# Editing a minibinder against a bacterial phosphoenolpyruvate synthase regulatory protein

Target sequence: MHFALDNDDGARTRHYNAADIILVGVSRSGKTPTSLYLALQFGIRAANYPLTEDDLYDNQLPKALREHKDKLFGLLIDTDRLVKIRQERRAGSRYSSYQQCQQEQRAIQGIYITHGIPSLDVSEMSVEEIATRILQMTGLKRRIG

Starting binder sequence: MEELLRELRRLITELAEMMMNGAPFEKIEEQQRKIREVKDRLGGKYPEKFKVYNEIVKEYDND

This is the structural model for those sequences.
Amino acid sequence: MHFALDNDDGARTRHYNAADIILVGVSRSGKTPTSLYLALQFGIRAANYPLTEDDLYDNQLPKALREHKDKLFGLLIDTDRLVKIRQERRAGSRYSSYQQCQQEQRAIQGIYITHGIPSLDVSEMSVEEIATRILQMTGLKRRIG
Amino acid sequence: MEELLRELRRLITELAEMMMNGAPFEKIEEQQRKIREVKDRLGGKYPEKFKVYNEIVKEYDND
């Protein structure tokens, strides 16, 4: 994983402090397209955090997110759909296997429940619908300017 | 015409990468302004600007 946040705690803190919302979810759960839509259509400062396999199995929030719990929003996606999306990028791997996808979704849902993170099943939704529903659920408002 | 659509595609692709890498929001918002300018220059002449956005979003749905 190569995010600017991995190796600079000060930059991570400033980034998440500046964010309006932090999207969490497994790889290919729709974080990037959703954050793009929120930014481009509503001017929302949307940040992303890709939970790793290690994060998922600890049932704890990563250290970087613990001070920003009030900004977290979780994405969930059907295991079958996640498998299909991942296979388009890397077929025949453990990453795209049904077992891995199922384990990741079960674990991340457990994290959302344990830590009170609002979440949304996006399996049958367009990016526009997802973004609109997030605004309804969080009360976030379009940024002016 | 085709140059503006290529520019829009490039700018949105860069924005997706900036957001994935946690670029400062000031830089992200500067990129948003560039995208708005290109969209304004396209106006209603090129309804395909919506399609370009959706195509790029699908390509960067990996994290």
């Amino acid at each position: 994983m190569h995010f600017a946040l991995d190796n600079d705690d000060g930059a991570r803190t400033r980034h998440y402090n500046a964010a309006d919302i932090i999207l969490v979810g497994v790889s290919r759960s729709g974080k990037t397209p959703t954050s793009l839509y929120l930014a481009l259509q509503f001017g929302i400062r949307a940040a992303n955090y890709p939970l790793t396999e290690d994060d998922l199995y600890d049932n704890q929030l990563p250290k970087a997110l613990r001070e920003h719990k009030d900004k977290l929003f979780g994405l969930l996606i059907d295991t079958d759909r996640l498998v299909k999306i991942r296979q388009e990028r890397r077929a025949g791997s453990r990453y795209s296997s049904y077992q891995q996808c199922q384990q990741e979704q079960r674990a991340i849902q457990g994290i959302y429940i344990t830590h009170g993170i609002p979440s949304l099943d996006v399996s049958e939704m367009s990016v526009e619908e997802i973004a609109t529903r997030i605004l309804q659920m969080t009360g976030l408002k379009r940024r002016i300017g | 015409m085709e140059e503006l659509l290529r520019e829009l595609r490039r700018l949105i692709t860069e924005l997706a990468e900036m957001m994935m890498n946690g670029a400062p929001f000031e830089k992200i918002e500067e990129q948003q302004r560039k995208i708005r300018e290109v969209k304004d220059r396209l106006g209603g002449k090129y309804p395909e600007k919506f399609k370009v956005y959706n195509e790029i979003v699908k390509e960067y749905d990996n994290d």

The site on the phosphoenolpyruvate synthase regulatory protein centered on a helix bearing Thr32, Leu36, Ala39 and Leu40, flanked by Arg28 and Arg45. The binder, 63 residues long, met it with three helices and a short tail. All structures and outcomes here were computed, and none was measured experimentally.

Each trial edited the binder that ranked best at the time, called the current lead.

## Trial 1

The edits p.Val57Phe and p.Lys58Glu fell in helix 3, where Val57 rested against target Val127 and Lys58 had no lasting contact. The calculation disfavored the pair. The binder adopted a different pose, with neither new residue steadily engaged. Phenylalanine may have been too bulky, although the charge reversal could also have contributed.

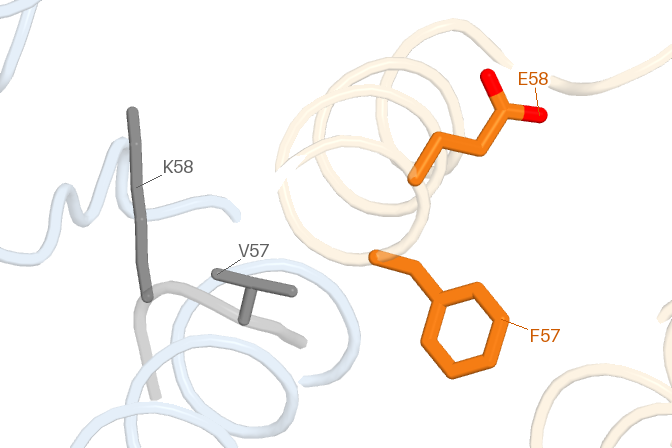
The edits p.Val57Phe and p.Lys58Glu, with the old binder overlaid on the new pose; old side chains are gray, new ones orange and target residues blue, though none is close enough to appear here. These views use one predicted model apiece and draw its polar contacts as dashes; the text follows the consensus of the predictions, so the two can differ.

## Trial 2

This trial removed negative charges with p.Glu29Gln and p.Asp61Asn. Glu29, in helix 2, formed a salt bridge with target Arg45, while Asp61, in the tail, grazed target Arg28, Pro33 and Ile85. The variant was predicted to bind far worse and could not be placed reliably. Losing the salt bridge was a plausible cause, since glutamine resembles glutamate but lacks its charge.

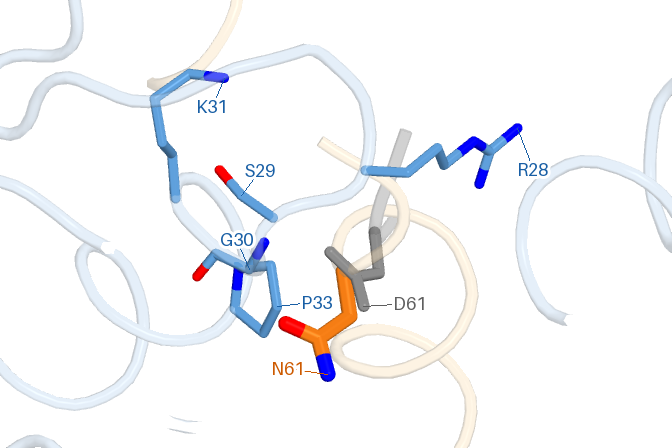
The edit p.Asp61Asn, overlaid on the earlier pose near target Arg28, Gly30 and Pro33.

## Trial 3

The edits were p.Met19Ile, p.Glu29Asp and p.Tyr60Phe. Met19, in helix 1, lay against target Ser35, Leu36 and Ala39; Glu29 paired with target Arg45; and Tyr60 brushed target Thr32 and Pro33. Together they were predicted to be harmless, without benefit. Ile19 retained target Ser35 and Leu36, and Phe60 leaned on target Thr32. Asp29 kept the salt bridge, suggesting that a shorter acid could serve.

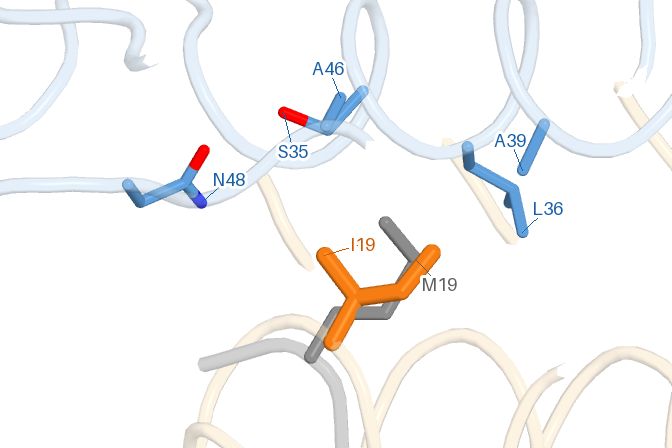
The edit p.Met19Ile beside target Ser35, Leu36 and Ala39.

## Trial 4

Here p.Met20Ala accompanied p.Phe25Tyr. Met20, in helix 1, touched target Thr32, and Phe25, in helix 2, nestled among target His15, Ala18, Ala19, Arg45, Ala46 and Ala47. The combination was predicted to diminish binding. The pose shifted: Ala20 made a backbone hydrogen bond to target Arg12, and Tyr25 lost target Ala46 and Ala47. The added hydroxyl may have suited this alanine-rich pocket poorly, or removing the methionine may have loosened the fit.

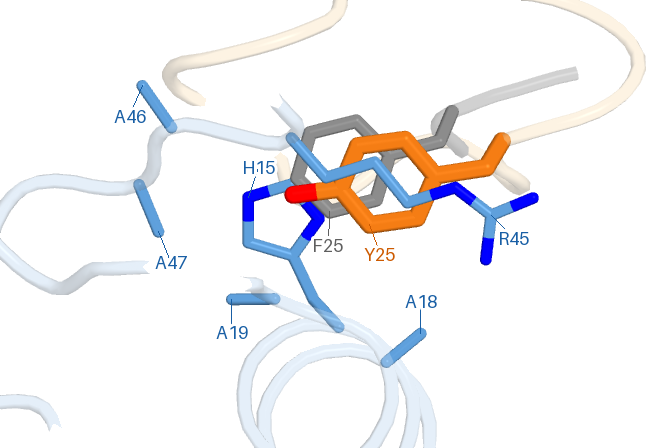
The edit p.Phe25Tyr among target His15, Ala18, Ala19, Arg45, Ala46 and Ala47.

## Trial 5

This trial combined p.Glu29Gln, p.Tyr53Phe and p.Glu59Gln. Glu29 bridged to target Arg45; in helix 3, Tyr53 contacted target Leu40 and Glu59 had no regular partner. The variant was predicted to bind worse, and its placement was uncertain. Sharing p.Glu29Gln with trial 2 made the missing charge the likeliest explanation, though that edit was not tested alone.

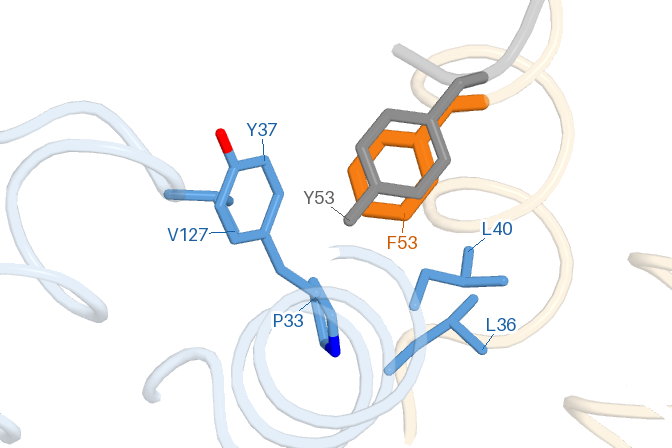
The edit p.Tyr53Phe near target Leu36, Tyr37, Leu40 and Val127.

## Trial 6

The single edit p.Asp63Ser changed the last residue, which skimmed target Ser27, Arg28, Lys31 and Thr32. Predicted binding was essentially unchanged. Ser63 found no stable partner, while binder Tyr53 gained packing on target Leu36 and a hydrogen bond to the backbone of target Pro33. The terminal aspartate apparently contributed little.

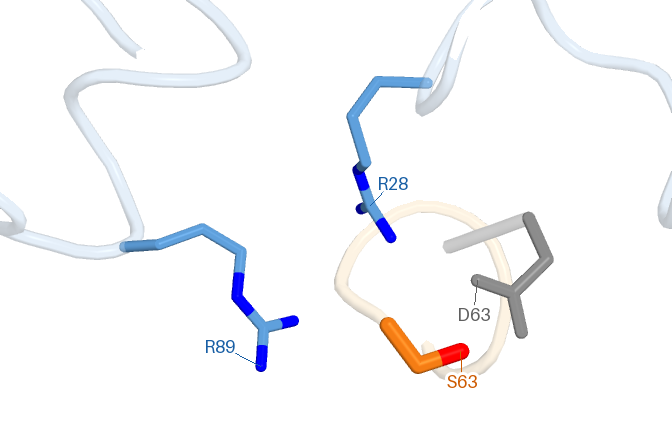
The edit p.Asp63Ser near target Arg28 and Arg89, with the old binder overlaid on the new pose.

## Trial 7

Next, p.Met19Ile was tested alone, replacing the methionine that lay on target Ser35, Leu36 and Ala39. The calculation favored it, and the variant became the current lead. Ile19 kept target Ser35 and Leu36 but gave up Ala39, so added contact did not explain the gain. A stiffer, branched side chain may have fitted more cleanly, a benefit perhaps offset by the companion edits in trial 3.

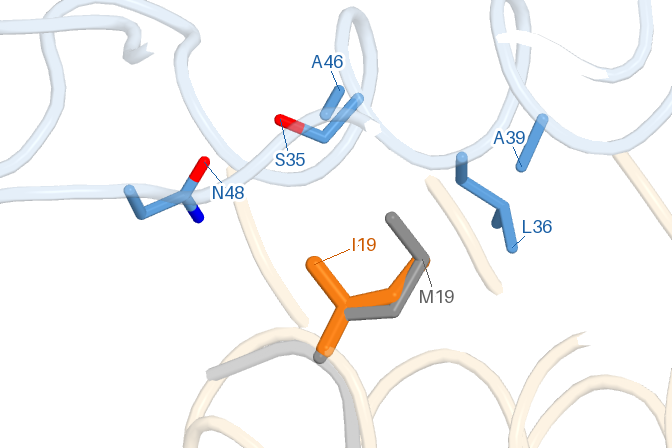
The edit p.Met19Ile with target Ser35, Leu36, Ala39, Ala46 and Asn48.

## Trial 8

The edits were p.Ala23Gln, p.Phe25Thr, p.Glu29Trp and p.Asn62Asp. Ala23, in a loop, grazed target His15; Phe25 filled the pocket beside it; Glu29 paired with target Arg45; and Asn62, in the tail, touched target Ile85. The set was predicted to be very harmful. No dependable pose emerged, probably because the aromatic anchor and the neighboring salt bridge were removed together.

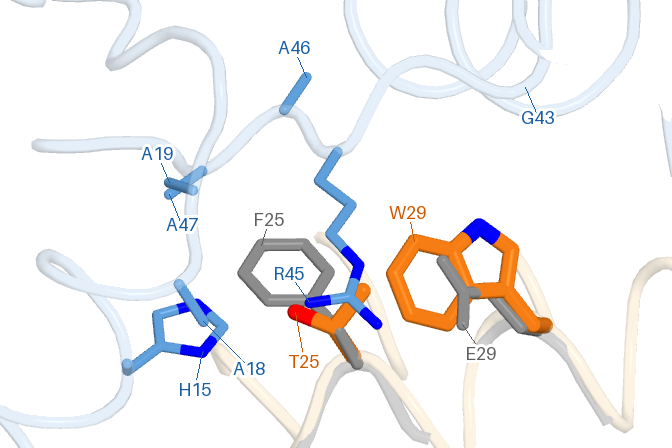
The edits p.Phe25Thr and p.Glu29Trp, overlaid on the earlier pose near target His15, Ala18 and Arg45.

## Trial 9

The edit p.Asp63Ser was repeated on the current lead, where Asp63 only brushed target Ser29 and Gly30. The calculation showed no clear preference, and the edit was not retained. Ser63 again lacked a steady contact, consistent with a loosely held chain end.

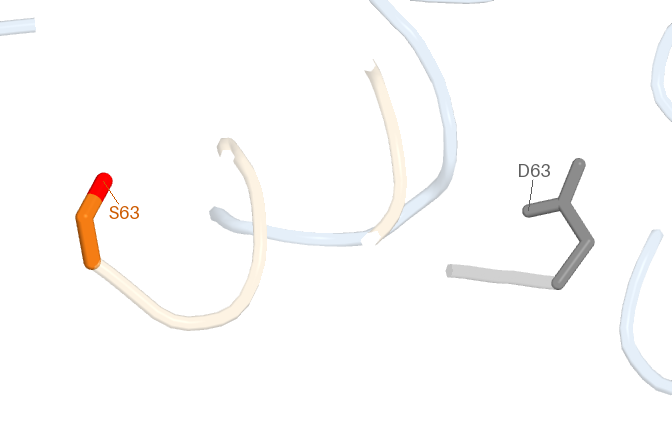
The edit p.Asp63Ser, with the old binder overlaid on the new pose and no target residue near enough to draw.

## Trial 10

This trial paired p.Ala16Leu with p.Tyr53Asn. Ala16, in helix 1, lightly touched target Thr32 and Leu36, while Tyr53 covered target Leu36, Tyr37 and Leu40. The pair was predicted to diminish binding. In a different pose, Leu16 met target Pro33, Leu36 and Tyr37, and Asn53 disengaged. A small polar residue probably could not replace the ring on this hydrophobic patch, and the larger leucine may have displaced the binder.

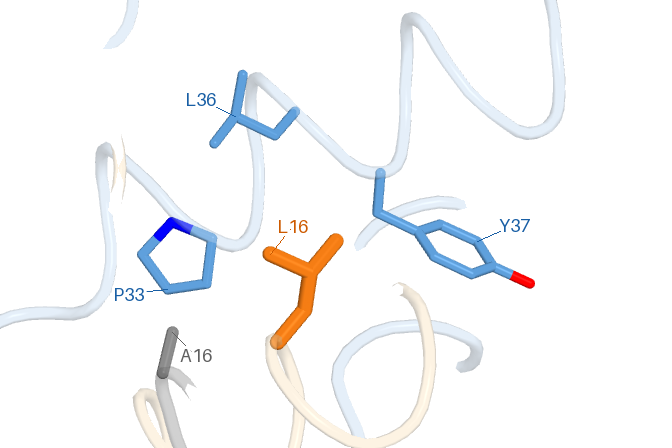
The edit p.Ala16Leu near target Pro33, Leu36 and Tyr37, with the old binder overlaid on the new pose.

## Trial 11

The edits p.Tyr53Phe, p.Val57Ala and p.Asp63Ser were combined. Tyr53 covered target Leu36, Tyr37 and Leu40, Val57 now rested on target Pro33, and Asp63 skimmed target Ser29 and Gly30. The variant was predicted to bind better and became the current lead.

Phe53 kept the tyrosine's partners and added target Val127, while Ala57 only grazed target Pro33. Ser63 hydrogen-bonded to target Thr32 and, through backbone, to target Lys31. Because p.Asp63Ser alone had been neutral, the helix 3 edits probably contributed, perhaps by letting the helix and tail settle closer.

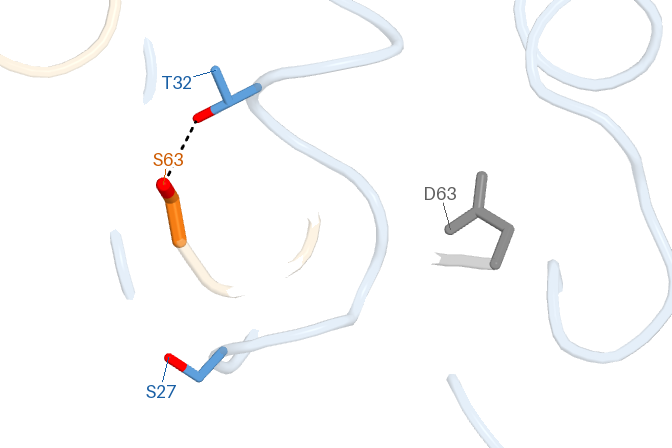
The edit p.Asp63Ser near target Ser27 and Thr32, with the old binder overlaid on the new pose.

## Trial 12

In helix 1, p.Ile12Tyr replaced a residue in contact with target Leu36. It was predicted to be harmless but no improvement, and the current lead stood. Tyr12 lay on target Leu40 instead, and binder Asp61 gained contact with target Arg28. Trading one leucine for another may have been an even exchange.

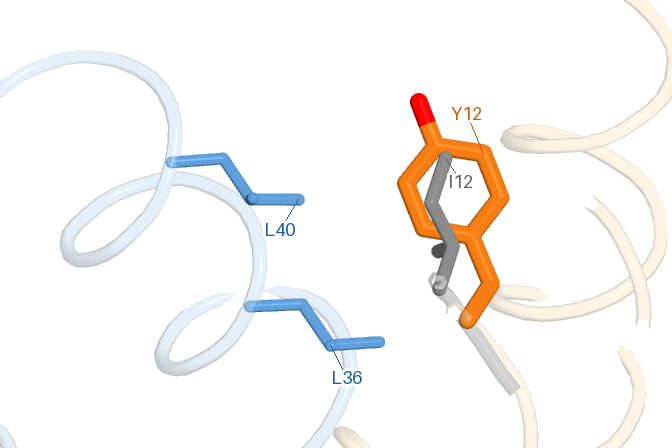
The edit p.Ile12Tyr beside target Leu36 and Leu40.

## Trial 13

Here p.Ile12Tyr returned with p.Ile28Gln. Ile12 touched target Leu36, whereas Ile28, in helix 2, had no consistent contact. The pair was predicted to boost binding and was carried forward.

Tyr12 again reached target Leu40, binder Asp61 met target Arg28, and Gln28 grazed target His15. Binder Gln32 gained packing on target Leu40 but lost its hydrogen bond to the backbone of target Ala39. Comparison with trial 12 pointed to Gln28, at least alongside Tyr12, although its faint contact did not explain the gain.

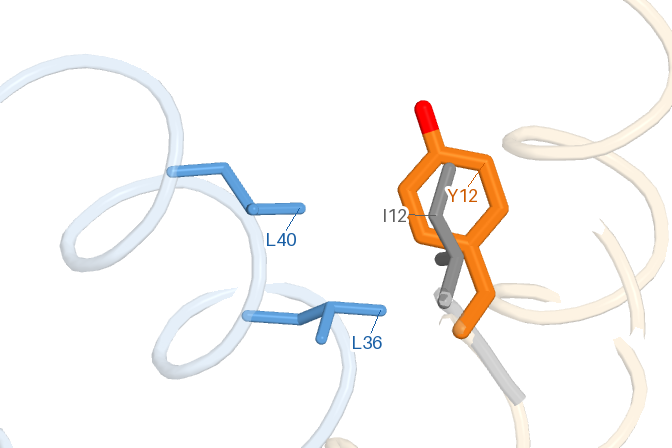
The edit p.Ile12Tyr, as modelled in this variant, with target Leu36 and Leu40.

## Trial 14

The edits were p.Leu15Lys, p.Ile19Leu, p.Gln32Gly and p.Phe53Val. Leu15 touched target Leu36 and Leu40, Ile19 target Ser35 and Leu36, Gln32 target Ala39 and Leu40, and Phe53 target Leu36, Tyr37 and Leu40. The calculation strongly disfavored the set and found no reliable pose. Placing a charge against the leucines while shrinking other side chains probably dismantled the hydrophobic center, though no single edit could be blamed.

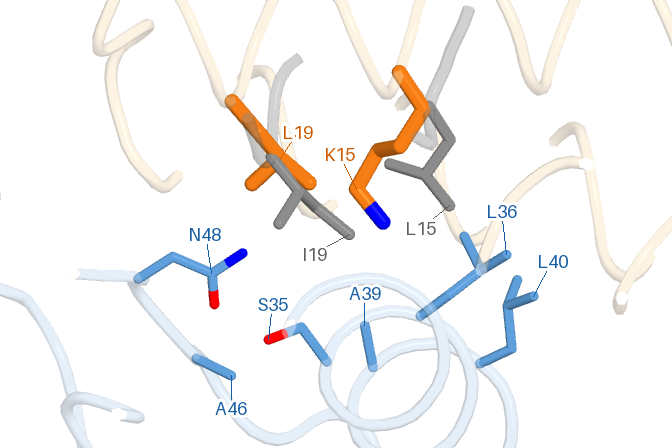
The edits p.Ile19Leu and p.Leu15Lys, overlaid on the earlier pose near target Ser35, Leu36, Ala39 and Leu40.

## Trial 15

This trial combined p.Gln32Leu, p.Lys45Asn, p.Asp61Ala and p.Asn62Asp. Gln32 lay on target Ala39 and Leu40, and Lys45, in a loop, had no lasting contact. Asp61 touched target Arg28 and Pro33 and hydrogen-bonded to the backbones of target Arg28 and Gly30. Asn62 hydrogen-bonded to target Ser27 and Arg28. The set was predicted to be helpful and gave a new current lead.

Leu32 kept the glutamine's partners, and Asn45 stayed unengaged. Ala61 made only glancing contacts, and binder Ala57 no longer packed on target Pro33. Asp62 lay against target Arg28, forming a salt bridge and a backbone hydrogen bond. A better-placed acid and a nonpolar match for target Leu40 were both plausible, unseparated reasons.

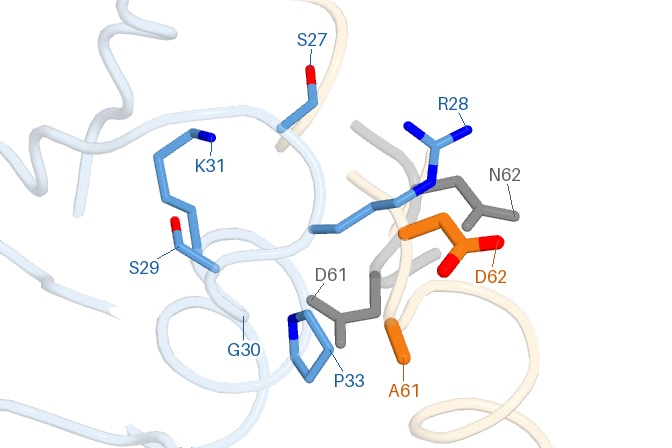
The edits p.Asp61Ala and p.Asn62Asp near target Ser27, Arg28, Gly30 and Pro33.

## Trial 16

The edits were p.Glu26Ser in helix 2, and p.Phe50His and p.Asn54Gln in helix 3. Glu26 brushed target Arg45, and the others had no regular partners. Predicted binding stayed about level, so the edits were not kept. His50 hydrogen-bonded to target Glu128, while Ser26 and Gln54 were unengaged. A bond at the rim may have gained little over one to water.

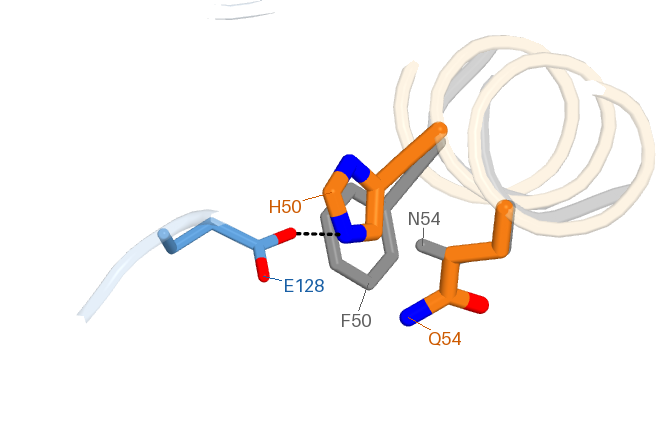
The edits p.Phe50His and p.Asn54Gln near target Glu128.

## The final design and the target's preferences

The best design came from trial 15 and also carried the edits of trials 7, 11 and 13. It was predicted to bind far better than the start, with a confidently modelled interface.

Final binder sequence: MEELLRELRRLYTELAEMIMNGAPFEKQEEQLRKIREVKDRLGGNYPEKFKVFNEIAKEYADS

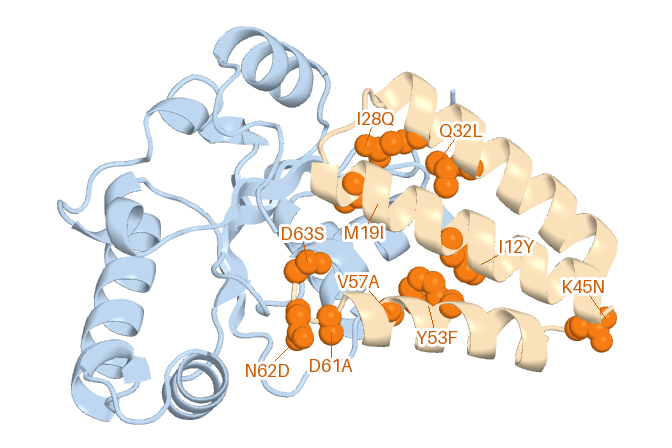
The final complex, with the target pale blue, the binder pale orange and side chains that differ from the start as orange spheres.

The predictions favored a hydrophobic center over target Leu36 and Leu40, supplied by binder Tyr12, Leu15, Ile19, Leu32, Ile35 and Phe53. Isoleucine at binder position 19 was the only edit to improve the prediction alone. Beside this center, the favored designs kept binder Phe25 in the pocket near target His15 and Ala18, and set binder Met20, Tyr60 and Ser63 against target Thr32.

They also placed an acid at each flanking arginine: binder Glu29 at target Arg45, and binder Asp62 at target Arg28. The predictions argued against removing the charge at binder position 29, replacing Phe25, putting a lysine at 15, shrinking the ring at 53, or adding bulk at 16 or 57. Each of these cautions rested on combined edits, so the responsible residue remained an inference.